# Editing a nanobody against a Halomonas DUF2591 protein

The target is a DUF2591 domain-containing protein from Halomonas, possibly a single domain of it: MRVRELEGAALDWAVAQVTGIELDIIGMPNGAQHIGLKGRTSDGWPDVYSPSTDWSQGGPLIEQHLIELHTHTGQQYGEHERWYAVCPVSATGARCSLGPTPLVAAMRALVFAKLGAEIDLPEGLK

The starting design is a 126-residue nanobody: EVQLVESGGGLVQAGDSLRLSCTASGRTSSIYDMAWFRQAPGKEREFVSVIRRSDGRTDYADSVRGRFSISADSAKNTVYLQMNSLKPEDTAVYYCAVSKFPVFIDDVEVDDFTHWGQGTQVTVSS

The two are predicted to dock like this:
């Protein structure tokens, strides 16, 4: 699957592959999927891993990886591409991704920088 | 912000030459790399050529190497693509794109370019 198309649980799972955090895939009754931190609970519930929507989880990754956040201005750019993020790879190069929010753009850019433009998703996230 | 306008496309015969132009306007001082991409009907957008403003370093897709030449006129904020020995396989919409960060010149990815022109049609008849 193309990294630029990742969203929700699929994107969060891909971020976990970069960070090495162990996860479980959690299905919700409404058909939505979430991913949980393996072996962690708060008040009897699994801790949800959602760096692409939770600033408290995604923000530290932005800081750690020196990710730049930019508005994507222009009449031709829709709400799904209002932001772009730049993730440095080396002193001489970087990777970039678009997103509807700063966190989505940043997490896509991180996954692209570390794992490449395409990723294989587990069966539960396809 | 940066705006890009391509020109120079047209209908030509196999073996002919064309010169495409792309003029940048707006915040052009933020441009690091300028590139040409192309998209044939039913195909994904593919890399053609890139030039780095700071040092003039270039690269080309293997399919056009030796036939196409990229150059820049920084006084006019313009990049050119000289296309020689055109083949029917070169038929595509040609897009100008820029990055605001140093890309990997020897490993160009379409996702690293955030600002695009509207494209110019090149048609090469046999």
């Amino acid at each position: 699957m193309r990294v630029r198309e990742l969203e929700g649980a699929a994107l969060d799972w891909a971020v976990a592959q970069v960070t090495g955090i162990e996860l479980d895939i959690i299905g919700m009754p409404n058909g939505a999927q979430h991913i949980g931190l393996k072996g962690r609970t708060s008040d009897g519930w699994p801790d949800v891993y959602s760096p692409s929507t939770d600033w408290s989880q995604g923000g530290p990754l932005i800081e750690q990886h020196l990710i730049e956040l930019h508005t994507h201005t222009g009449q031709q750019y829709g709400e799904h591409e209002r932001w772009y993020a730049v993730c440095p790879v080396s002193a001489t190069g970087a990777r970039c991704s678009l997103g509807p929010t700063p966190l989505v753009a940043a997490m896509r850019a991180l996954v692209f920088a570390k794992l490449g433009a395409e990723i294989d998703l587990p069966e539960g996230l396809k | 912000e940066v705006q890009l306008v391509e020109s120079g496309g047209g209908l030509v015969q196999a073996g002919d030459s064309l010169r495409l132009s792309c003029t940048a306007s707006g915040r052009t001082s933020s441009i690091y790399d300028m590139a040409w991409f192309r998209q044939a009907p039913g195909k994904e957008r593919e890399f053609v050529s890139v030039i780095r403003r700071s040092d003039g370093r270039t690269d080309y897709a293997d399919s056009v190497r030796g036939r196409f030449s990229i150059s820049a006129d920084s006084a006019k904020n313009t990049v050119y693509l000289q296309m020689n020995s055109l083949k029917p396989e070169d038929t595509a919409v040609y897009y100008c794109a820029v990055s605001k960060f140093p890309v990997f010149i020897d490993d160009v990815e379409v996702d690293d370019f955030t600002h695009w022109g509207q494209g110019t049609q090149v048609t090469v008849s046999s």

All structures and binding changes here come from computation, and none has been measured. Numbering runs sequentially along each chain and follows no antibody scheme.

The nanobody meets the target mainly through CDR3. Its F101, P102 and F104 lie against target strands around V86, V89 and G93 to C96. Binder D107 and D112 form salt bridges with target R95, D111 with target R4, and framework E44 with target R2. Binder E109 rests on target F112, while T114 and H115 meet target H72 and Y84.

Each design is made from, and compared with, the best so far, called the parent sequence.

## Design 1

Problem: Is the V103→F variant predicted to gain or lose affinity?

Solution: It is predicted to lose affinity, so the parent sequence stays. Valine grazes target T92, and phenylalanine only grazes T92 and A94. Binder H115 gains contact with target Y77, so the contacts leave the loss unexplained.

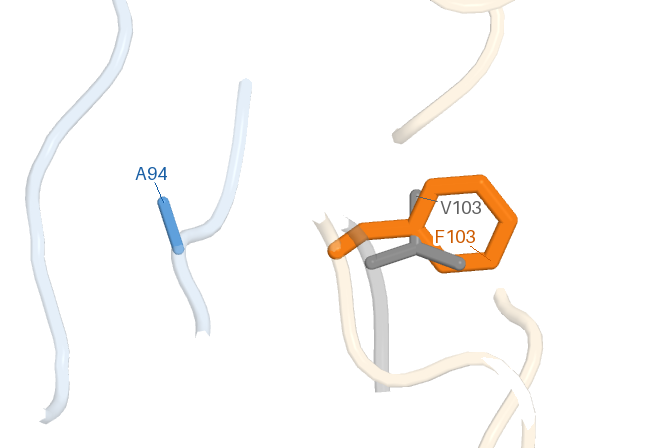
V103→F beside target A94, with the old side chain gray, the new one orange and target residues blue. Here and below, any dashes link polar atoms that lie close in one sampled model; only those that persist from model to model count as bonds in the text.

## Design 2

Problem: Is the K100→P variant expected to bind more tightly than the parent sequence?

Solution: No, it is expected to bind about as tightly, and lysine stays. Proline rests against target Y84, which lysine only brushes, and binder H115 reaches target Y77. The added contact apparently brings little net benefit.

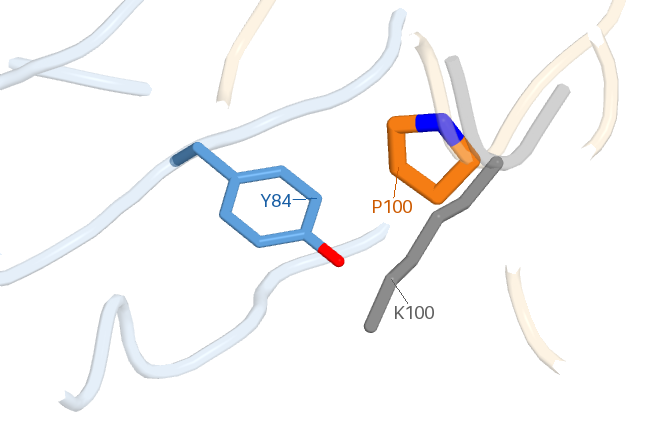
K100→P beside target Y84.

## Design 3

Problem: How would you describe the predicted impact of D111→T on binding?

Solution: Negligible, most likely, and aspartate stays. Aspartate forms a salt bridge with target R4 and touches target F112, whereas threonine leans on R4 and hydrogen-bonds to the target's C96 backbone. Binder D112 leaves target F112, and binder E44 gains a salt bridge with R4. These exchanges may roughly cancel.

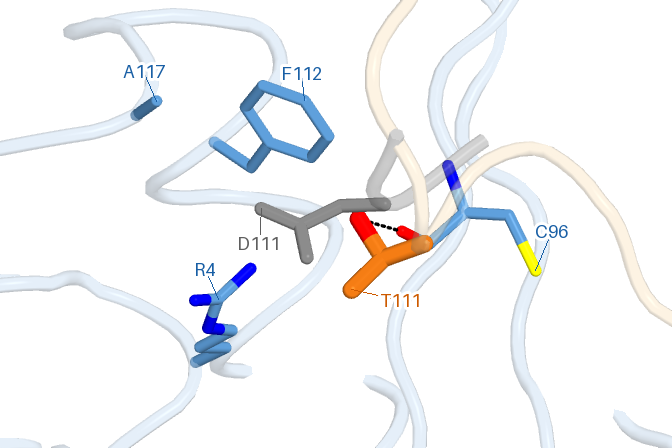
D111→T with target R4, C96, F112 and A117.

## Design 4

Problem: Does the K100→Y variant gain or lose predicted affinity?

Solution: It gains predicted affinity and becomes the parent sequence. Tyrosine, like lysine, only skims target Y84, while binder E1 now rests on target T73. The local contacts do not explain the gain, though tyrosine might alter how the loop sits.

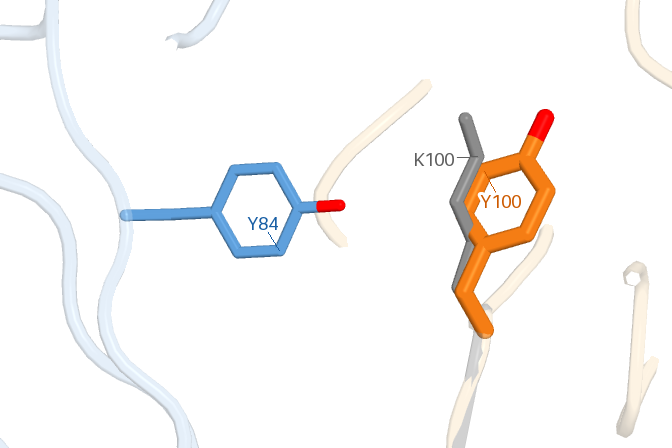
K100→Y beside target Y84.

## Design 5

Problem: Is the F101→E variant predicted to bind more tightly than the parent sequence?

Solution: No, predicted binding is far weaker, and the edit is dropped. Phenylalanine covers target V86, A94, R95 and C96. Glutamate keeps only V86 and brings its negative charge near target E68. Binder D112 also loses its packing against R95 and its hydrogen bond to the C96 backbone. Lost nonpolar contact and charge repulsion probably both contribute.

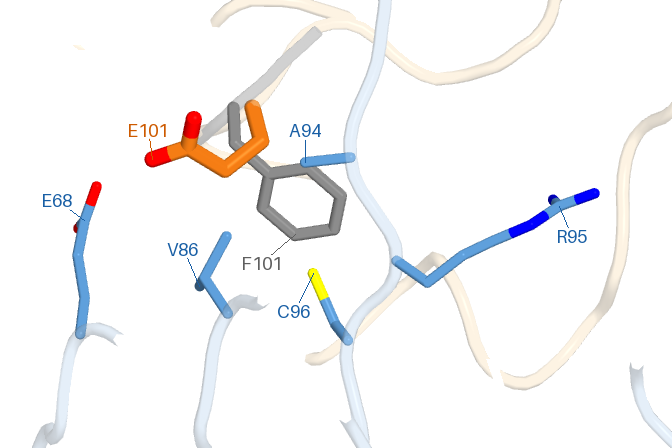
F101→E with target E68, V86, A94, R95 and C96.

## Design 6

Problem: What is the expected impact of E109→F on binding?

Solution: Positive, most likely, and F109 joins Y100 in the parent sequence. Glutamate lies against target F112 alone, while phenylalanine spans target R95, F112 and A117. A ring plausibly suits this partly nonpolar patch better than a carboxylate. The gain comes although binder D111 loses packing with target R4, and binder D112 loses packing with R95 and its hydrogen bond to the target's C96 backbone.

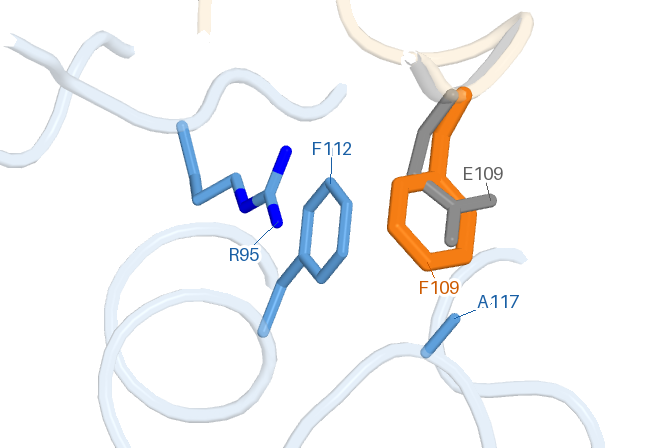
E109→F with target R95, F112 and A117.

## Design 7

Problem: Tell me whether the F101→I variant gains or loses computed affinity.

Solution: It loses computed affinity, so phenylalanine stays. Isoleucine reaches the same target residues, V86, A94, R95 and C96, but binder P102 loses its contact with target T92 and its backbone hydrogen bond with A94. The branched side chain may shift the neighboring backbone, suggesting that shape matters alongside hydrophobicity.

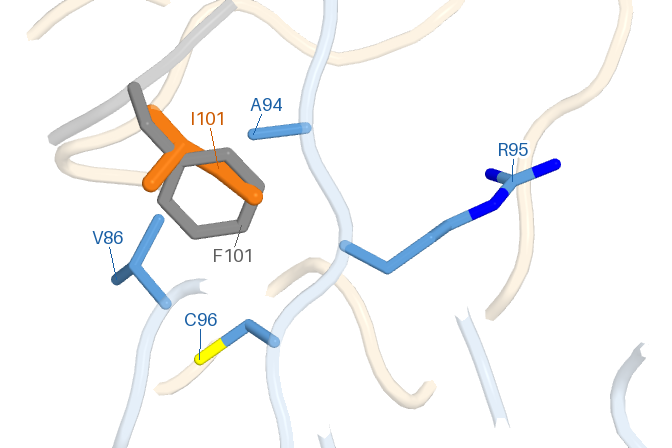
F101→I with target V86, A94, R95 and C96.

## Design 8

Problem: Is the F104→D variant expected to hold the target more tightly than the parent sequence does?

Solution: No, a looser hold is expected, and the edit is dropped. Aspartate trades the ring's contacts with target V89, G93, A94 and R95 for a salt bridge to R95. That apparently cannot replace the buried surface, even with binder D112 regaining its hydrogen bond to the target's C96 backbone.

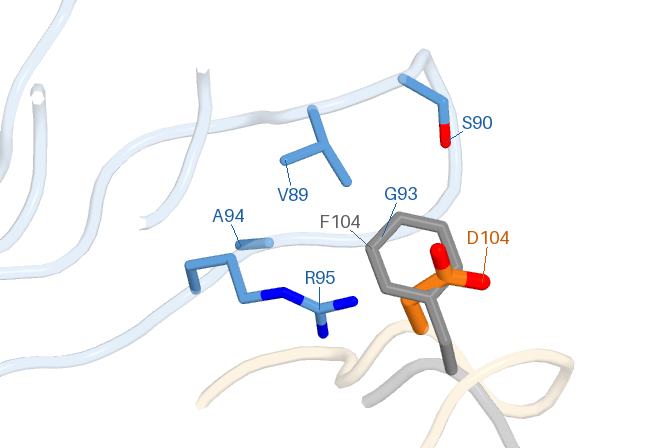
F104→D with target V89, S90, G93, A94 and R95.

## Design 9

Problem: How would you describe the modelled impact of Y100→W on binding?

Solution: Negative, most likely, so tyrosine stays. Tryptophan presses against target Y84, which tyrosine hardly reaches, so the contacts do not account for the loss. As with proline, closer contact with Y84 brings no improvement.

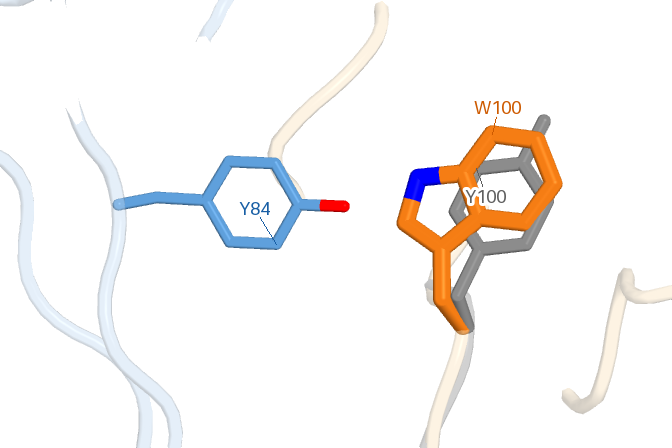
Y100→W beside target Y84.

## Design 10

Problem: Is the V103→Y variant predicted to gain or lose affinity?

Solution: It is predicted to lose a great deal, and valine stays. Valine lightly touches target T92 and A94, and tyrosine is just as tentative with G93, A94 and R95. Binder D112 regains its bond to the target's C96 backbone, but binder P102 comes off T92 and binder F104 off A94. Since phenylalanine also fares worse, this stretch of loop may accommodate large rings poorly at 103.

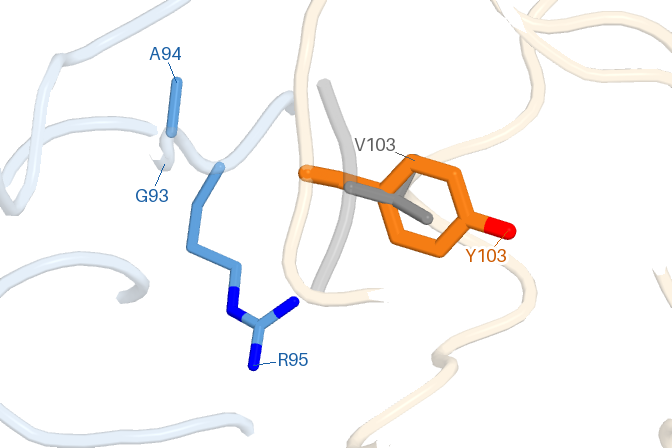
V103→Y with target G93, A94 and R95.

## Design 11

Problem: Is the T114→N variant computed to bind more tightly than the parent sequence?

Solution: No, computed binding is much weaker, so threonine stays. Asparagine keeps the backbone hydrogen bond to target H72 and the contact with target Y84, adding a backbone bond to target Y77. However, binder H115 loses contact with H72 and Y77, and binder E1 loses a hydrogen bond to target T73. Threonine may help position these other residues.

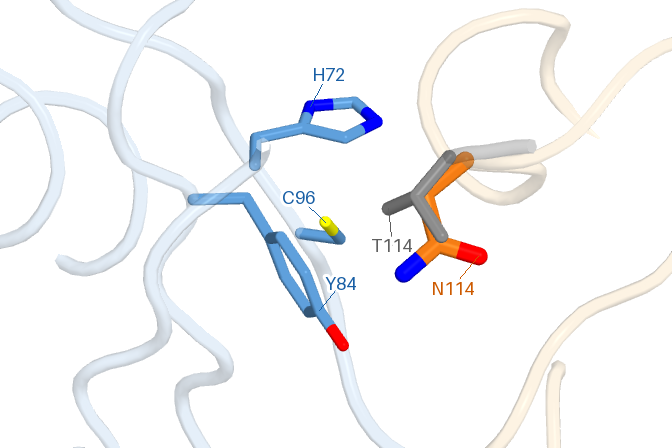
T114→N with target H72, Y84 and C96.

## Design 12

Problem: What impact is F104→Y predicted to have on binding?

Solution: A negative one, most likely, and phenylalanine stays. Tyrosine retains the contacts with target V89, G93, A94 and R95 and adds a hydrogen bond to target S90. The contacts show no cause for the loss, though stripping water from the hydroxyl may cost more than the bond returns.

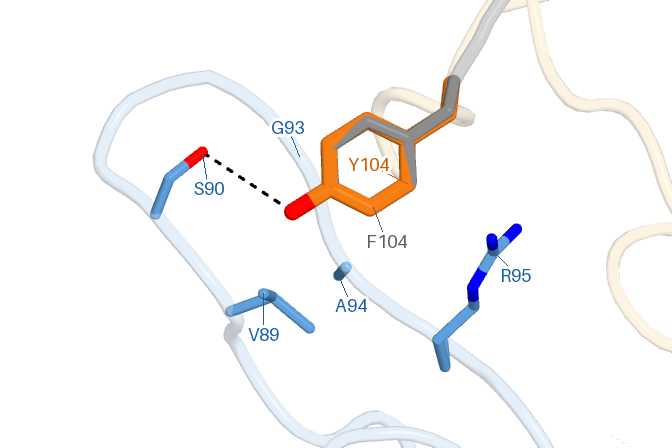
F104→Y with target V89, S90, G93, A94 and R95.

## Design 13

Problem: Tell me whether the D111→Y variant gains or loses predicted affinity.

Solution: Its predicted affinity falls sharply, and the edit is dropped. Aspartate pairs with target R4 and rests on target F112. The variant cannot be placed reliably on the target, so its contacts are unknown. Tyrosine removes the charge and may be too bulky for this site.

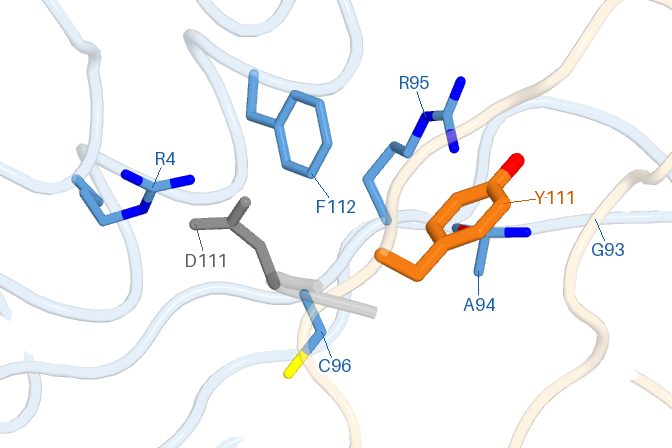
D111→Y laid onto the parent sequence's pose, with target R4, G93, A94, R95, C96 and F112.

## Design 14

Problem: Is the F101→W variant expected to bind more tightly than the parent sequence?

Solution: No, weaker binding is expected, and phenylalanine stays. Tryptophan keeps target V86, A94 and C96 and reaches Y84, but gives up R95. Binder E44 gains a salt bridge with target R4. Together with glutamate and isoleucine, this suggests a site best matched by a single aromatic ring.

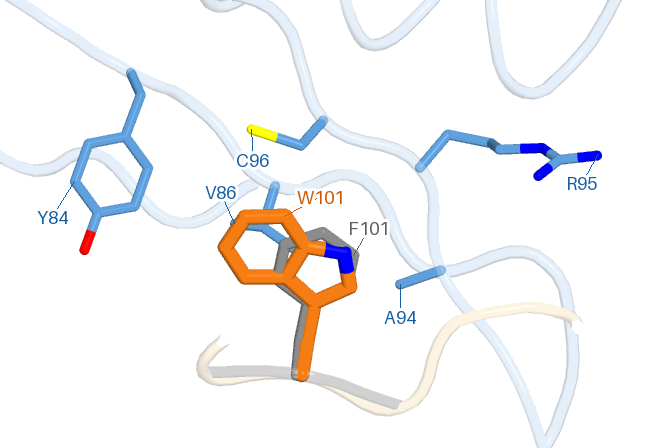
F101→W with target Y84, V86, A94, R95 and C96.

## Design 15

Problem: How would you describe the computed impact of F109→Y on binding?

Solution: Negligible, most likely, so the parent sequence is unchanged. Both rings lie against target R95, F112 and A117. The ring appears to supply the benefit, with the hydroxyl simply tolerated.

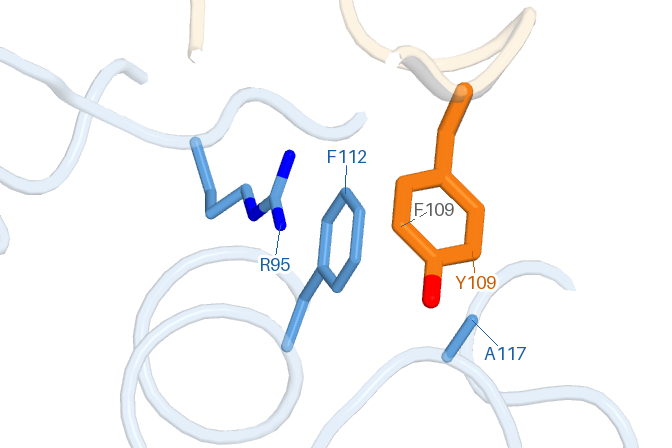
F109→Y with target R95, F112 and A117.

## Design 16

Problem: Does the D111→S variant gain or lose modelled affinity?

Solution: It loses modelled affinity, and aspartate stays. Serine gives up the salt bridge with target R4 and only brushes target C96 and F112, although binder E44 now pairs with R4. Threonine, tolerated in an earlier parent sequence, also lacks the charge, so serine's problem may be that it offers too little replacement contact.

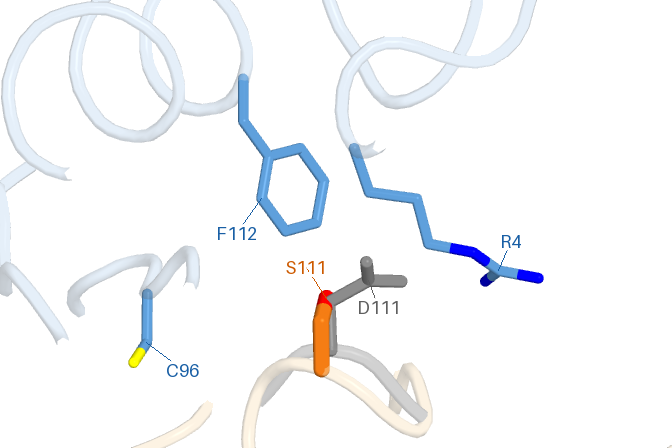
D111→S with target R4, C96, F112 and A117.

## What this target wants from a binder

The best design overall carries K100→Y/E109→F: EVQLVESGGGLVQAGDSLRLSCTASGRTSSIYDMAWFRQAPGKEREFVSVIRRSDGRTDYADSVRGRFSISADSAKNTVYLQMNSLKPEDTAVYYCAVSYFPVFIDDVFVDDFTHWGQGTQVTVSS

Its predicted binding is far better than the starting design's, and its interface is modelled with moderate confidence.

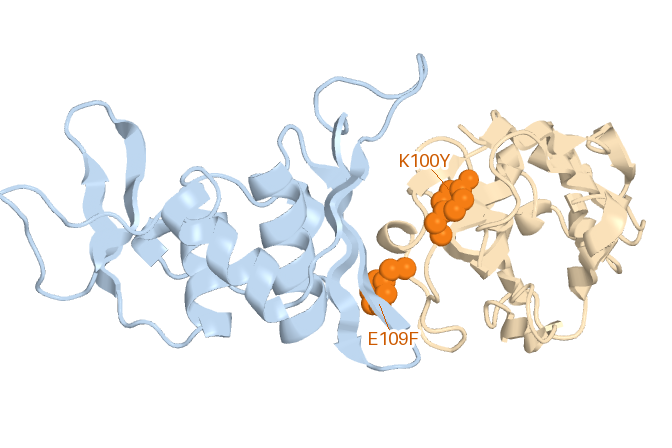
The final complex, with the target pale blue, the binder pale orange and the side chains from K100→Y/E109→F as orange spheres.

The predictions favor phenylalanine at binder positions 101 and 104, covering the target strands around A94 and R95, with P102 supplying a backbone hydrogen bond. They favor phenylalanine or tyrosine at 109, against target R95, F112 and A117. Tyrosine is preferred at 100, for reasons the contacts leave unclear.

Around these rings, the best model keeps binder E44, D107, D111 and D112 paired with target arginines. Of these, only 111 is tested, and it favors aspartate, with threonine comparable in the starting design. Threonine is preferred at 114, where it and H115 meet target H72 and Y84.

The predictions argue against acids at 101 or 104, isoleucine or tryptophan at 101, tyrosine at 104, tryptophan at 100, aromatic rings at 103, serine or tyrosine at 111, and asparagine at 114. On this surface, an added hydrogen bond or salt bridge does not by itself improve predicted binding.